# Fitting a helical minibinder to a Streptomyces immunity protein 30 domain

A surface that mixes exposed hydrophobic side chains with carboxylates poses a chemical problem: a binder must cover the former without stripping the latter of water and leaving them unpaired. The site considered here, on an immunity protein 30 domain-containing protein from an unclassified Streptomyces, was of this kind. The starting design was a 92-residue minibinder.

Target sequence: MDAITAECVVAEFMRQVPGARDVLDDIRERDPGLGDDWERGNAPDLLEFFLSAFSGPVLLPLLQDESATPDDLEPCFRYLEGLCLNEETYFRSSVEFGILEQFLESREMVLRAYARSLPKTRERVTGMLSQYPDTYAGIRGDLDSVDGV

Starting binder sequence: MRRRRRRRRSKRFLRIIERMLERKEIVLEELRRSRERGRDRRENREEVRNFLDWFDRFVDVVQRMGPDDEDYPDILRQLERVRKWLEALLDE

All structures and binding outcomes described here were predicted by computation, not measured.

At the start, binder Ile16, Met20, Arg23, Phe51 and Trp54 surrounded target Phe97. Arg19 and Arg23 of the binder's first helix paired with target Glu101, while Arg57 and Arg64 of its second helix met the acidic patch of target Asp45 and Glu48. Each candidate was made from, and compared with, the best design so far, called the incumbent.

1. Ile26Asn replaced a first-helix residue that lay against target Pro133. The substitution was predicted to favor binding strongly, and the candidate became the incumbent. Asn26 formed a hydrogen bond to target Gln131, while binder Arg23 lost its own bond to that residue. An amide probably suited this polar neighbor better than a hydrocarbon did.

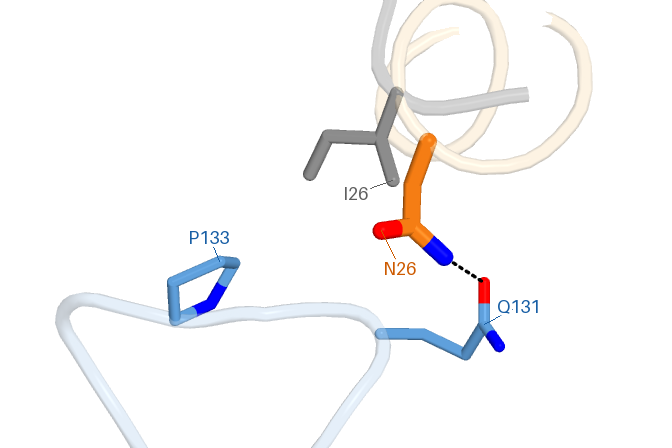
Ile26Asn is shown with target Gln131 and Pro133, with the old side chain in gray, the new one in orange and target residues in blue. Here and below, any dashes link polar atoms that lie close in one sampled model; the description keeps to bonds found in a majority of the models.

2. Phe58His changed a second-helix ring that rested on target Leu47. According to the prediction, this variant bound far worse than the incumbent, and it was discarded. No reliable bound arrangement emerged. The smaller, more polar imidazole may have been a poor partner for leucine.

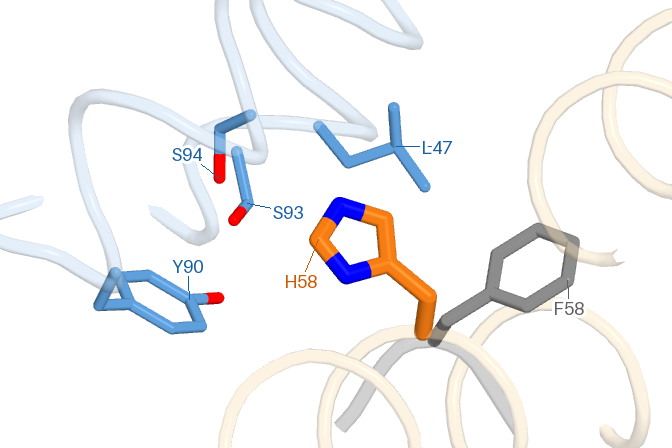
The Phe58His variant is laid onto the incumbent's pose beside target Leu47, Tyr90, Ser93 and Ser94.

3. Ile16Leu altered a first-helix residue touching target Leu51 and Phe97. With this substitution, binding was expected to weaken greatly, so Ile16 stayed. The binder could not be placed with confidence. Because the two residues are isomers, the penalty probably arose from shape rather than hydrophobicity.

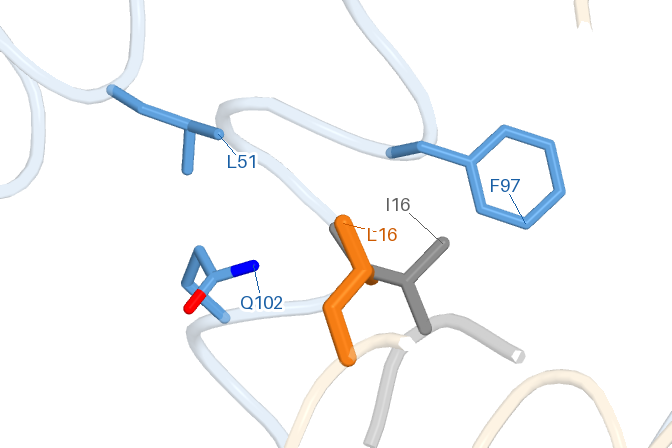
Ile16Leu is shown with target Leu51, Phe97 and Gln102.

4. Arg23Asn replaced a first-helix arginine that formed salt bridges with target Glu96 and Glu101, lay against Phe97, Gln131 and Tyr132, and hydrogen-bonded to Tyr132. The substitution strongly disfavored predicted binding and was rejected. The complex was too uncertain to interpret, but a short, neutral amide presumably could not span both carboxylates.

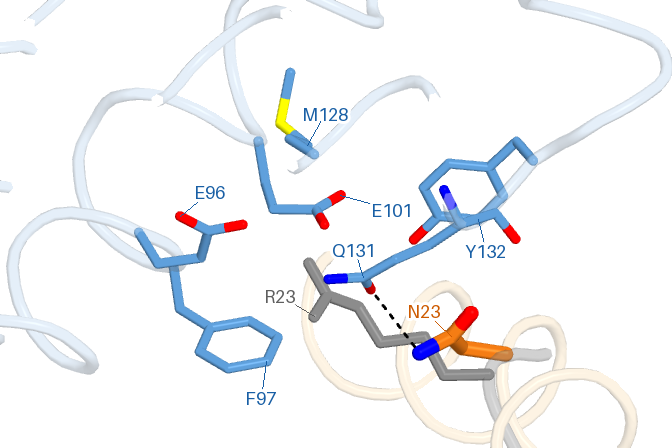
Arg23Asn is shown with target Glu96, Phe97, Glu101, Gln131 and Tyr132.

5. Arg12Val changed a first-helix residue that only grazed target Leu51, Gly56 and Gln102. The variant was predicted to bind better than the incumbent and took its place. Val12 settled against target Leu51, suggesting that a compact nonpolar group served this spot better than a flexible, charged one.

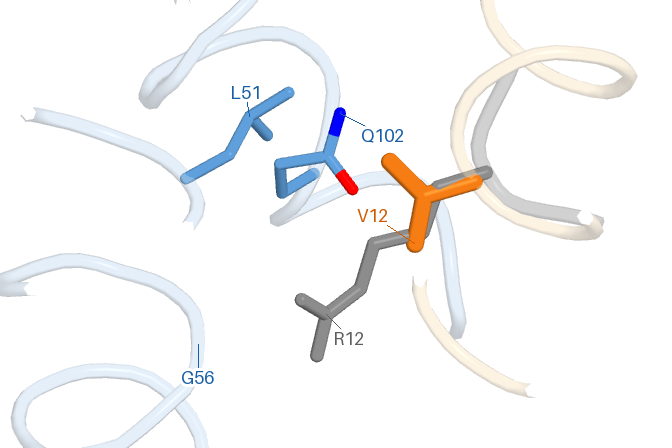
Arg12Val is shown with target Leu51, Gly56 and Gln102.

6. Arg23Val replaced the arginine that linked target Glu96, Glu101 and Tyr132. Binding was expected to weaken sharply, and the incumbent stood. No dependable placement was found. Valine offered neither charge nor side-chain hydrogen bonds, which probably left the acidic groups without a partner.

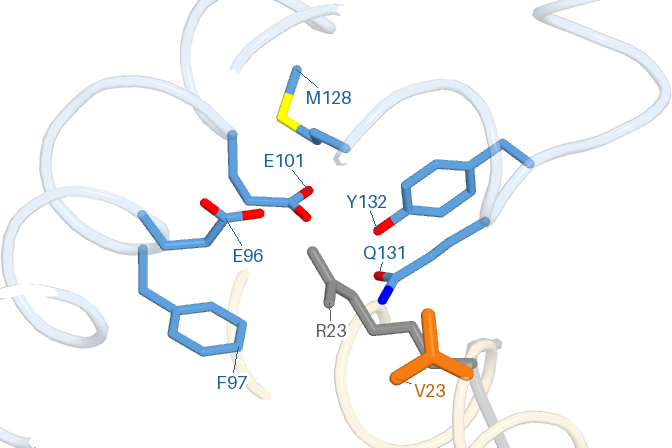
Arg23Val is shown with target Glu96, Phe97, Glu101, Gln131 and Tyr132.

7. Val61Thr altered a second-helix residue lying against target Glu48. The substitution favored binding in the prediction and was carried forward. Thr61 still touched Glu48 and now also touched and hydrogen-bonded to target Asp45, while binder Arg57 gained a hydrogen bond to the backbone of target Pro44. Threonine has nearly the shape of valine, so the likely benefit was a hydroxyl able to donate to a carboxylate.

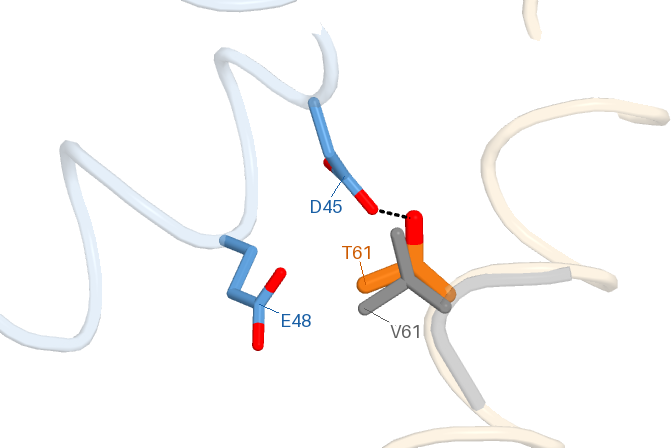
Val61Thr is shown with target Asp45 and Glu48.

8. Arg19Phe replaced a first-helix residue that lay along target Glu101, Leu104 and Tyr132 and hydrogen-bonded to the Leu104 backbone. According to the prediction, the variant bound worse than the incumbent, and it was dropped. Phe19 kept all three neighbors but could not make the hydrogen bond. Losing that bond, or the positive charge near Glu101, probably accounted for the difference.

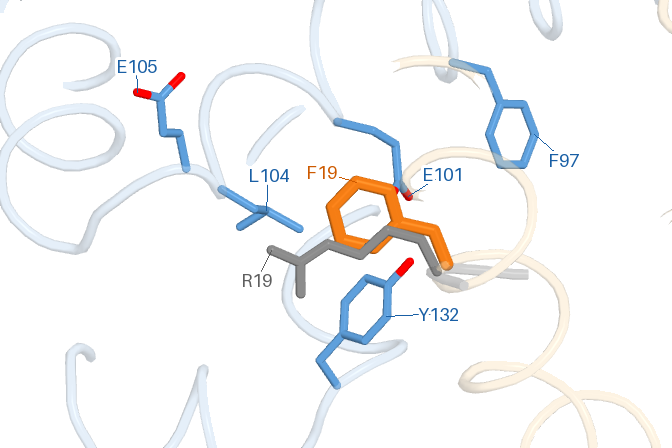
Arg19Phe is shown with target Phe97, Glu101, Leu104, Glu105 and Tyr132.

9. Arg57Trp changed the second-helix residue that bonded to the backbone of target Pro44 and leaned on Tyr90. With tryptophan in place, binding was expected to weaken, so Arg57 was retained. Trp57 kept only the Tyr90 contact. Here too, an aromatic surface apparently did not make up for a lost polar interaction.

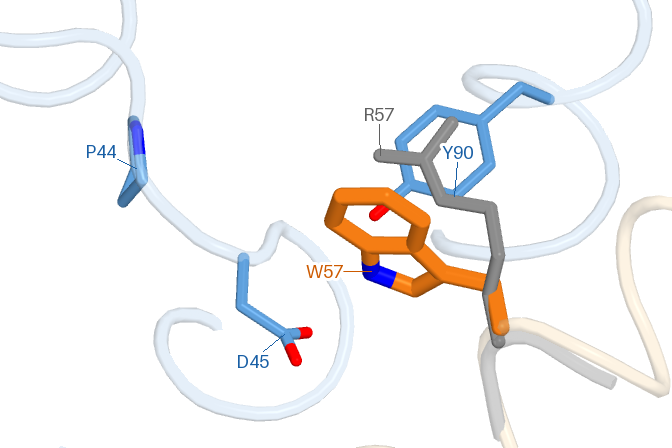
Arg57Trp is shown with target Pro44, Asp45 and Tyr90.

10. Phe58His, now made in the current incumbent, again replaced the ring resting on target Leu47. It was computed to disfavor binding strongly and was not kept. The binder shifted, and His58 met target Tyr90, Ser93, Ser94 and Phe97, with a hydrogen bond to Ser93. Binder Arg19 left target Leu104, and binder Arg23 lost its contact with target Phe97 and its salt bridge to Glu101. Phenylalanine on Leu47 may therefore have helped hold both helices in register.

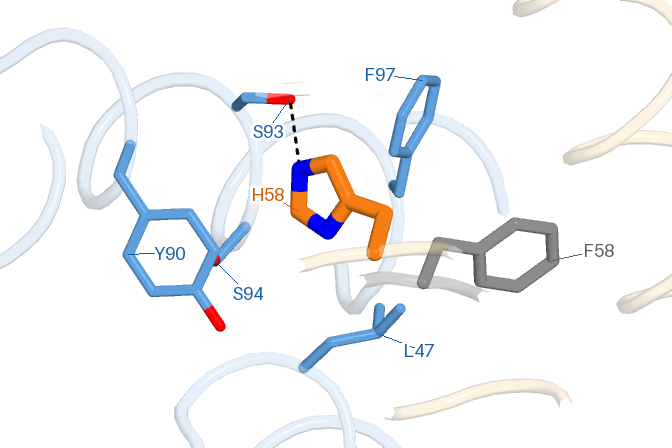
Phe58His is shown with target Leu47, Tyr90, Ser93, Ser94 and Phe97.

11. Asn50Glu altered a second-helix residue touching target Thr89. The variant was predicted to bind about as well as the incumbent, which remained in place. Glu50 made the same contact, and its charge apparently found nothing to attract or repel it appreciably.

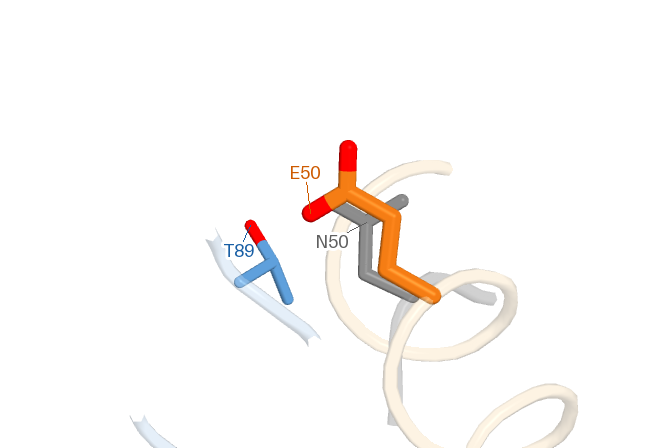
Asn50Glu is shown with target Thr89.

12. Trp54Ala replaced a second-helix indole that sat among target Leu47, Tyr90, Ser93 and Phe97 and hydrogen-bonded to Ser94. Binding was expected to weaken greatly, and the candidate was rejected. Ala54 reached only Tyr90, and the binder moved. Its Phe58 met target Tyr90 and Ser93 and its Arg19 met Phe97, but its Ile16 left Phe97 and its Arg23 lost Glu101 and Gln131. The large ring had probably anchored the whole arrangement.

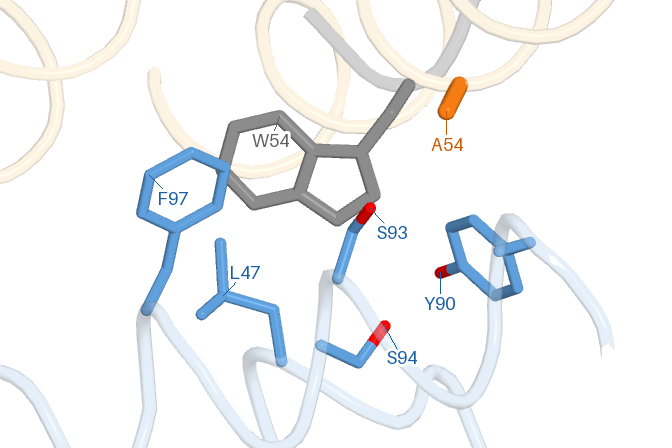
Trp54Ala is shown with target Leu47, Tyr90, Ser93, Ser94 and Phe97.

13. Arg23Val, applied to the current incumbent, replaced the arginine still paired with target Glu96 and Glu101 and touching Phe97, Gln131 and Tyr132. The substitution strongly disfavored modelled binding and was discarded. Val23 touched only Tyr132, and binder Asn26 and Arg57 lost their hydrogen bonds to the target. Together with the asparagine result, this suggested that the position needed reach and positive charge, although the two were not tested separately.

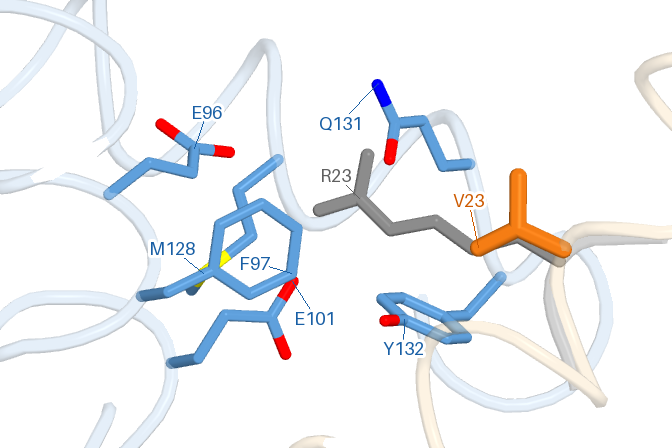
Arg23Val is shown among target Glu96, Phe97, Glu101, Met128, Gln131 and Tyr132.

14. Lys24Tyr changed a first-helix residue with no persistent contact with the target. According to the prediction, the variant bound far worse than the incumbent, so Lys24 stayed. Tyr24 made no lasting contact either, yet binder Arg23, Asn26 and Arg57 lost their hydrogen bonds to target Tyr132, Gln131 and Pro44, respectively. Contacts at position 24 did not explain this effect.

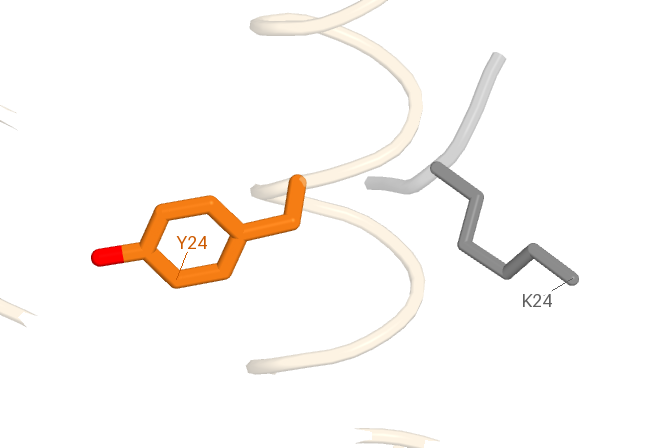
Lys24Tyr is shown with the old binder laid onto the new pose and no target residue close enough to draw.

15. Glu30Thr altered a first-helix residue that brushed target Gln131. Binding was expected to persist essentially unchanged, and the incumbent was kept. Thr30 did not consistently reach the target, so the position probably contributed little with either side chain.

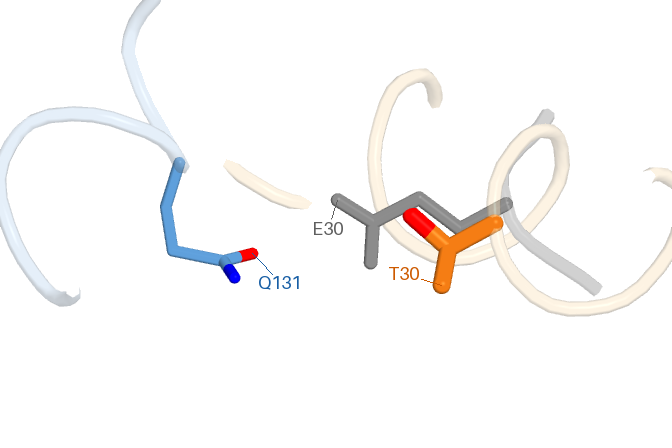
Glu30Thr is shown with target Gln131.

16. Ile16Leu, this time alongside binder Val12 and Thr61, replaced the isoleucine resting on target Phe97. The substitution was predicted to disfavor binding and was not adopted. Leu16 touched target Phe97 and Glu101, and binder Thr61 reached target Leu47. However, binder Val12 left target Leu51, and binder Arg57 lost its bond to target Pro44. The altered branching may have disturbed the fit of other side chains.

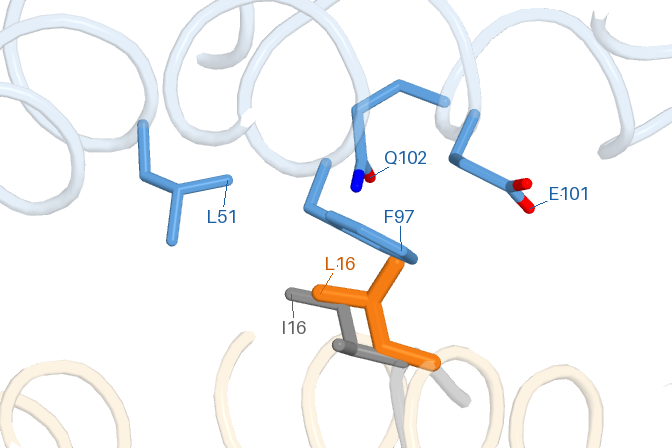
Ile16Leu is shown with target Leu51, Phe97, Glu101 and Gln102.

The best design overall was candidate 7, carrying Arg12Val + Ile26Asn + Val61Thr. It was predicted to bind far better than the starting design, and its interface was modelled with confidence.

Final binder sequence: MRRRRRRRRSKVFLRIIERMLERKENVLEELRRSRERGRDRRENREEVRNFLDWFDRFVDTVQRMGPDDEDYPDILRQLERVRKWLEALLDE

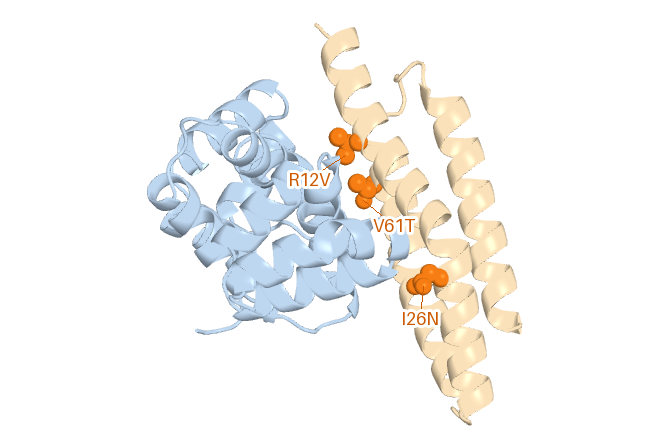
The final complex is shown with the target in pale blue, the binder in pale orange and the side chains of Arg12Val + Ile26Asn + Val61Thr as orange spheres.

The predictions favored a closely fitted hydrophobic center over target Phe97 and Leu47: a large indole at binder position 54, a nonpolar ring at 58 and β-branched isoleucine at 16. Binder Met20 and Phe51 also covered Phe97 but were not varied. Beside this center, they favored arginine at 23 to bridge target Glu96 and Glu101, and arginines at 19 and 57 to bond to the target backbone. The predicted gains came from matching peripheral side chains to their neighbors, with a small hydrophobe at 12 for target Leu51, an amide at 26 for Gln131 and a hydroxyl at 61 for Asp45. Binder positions 50 and 30 tolerated the single substitution tried at each. The predictions argued against shrinking or reshaping the binder's central hydrophobes or making them polar, shortening and neutralizing Arg23, exchanging the backbone-bonding arginines for aromatic rings, and putting tyrosine at position 24.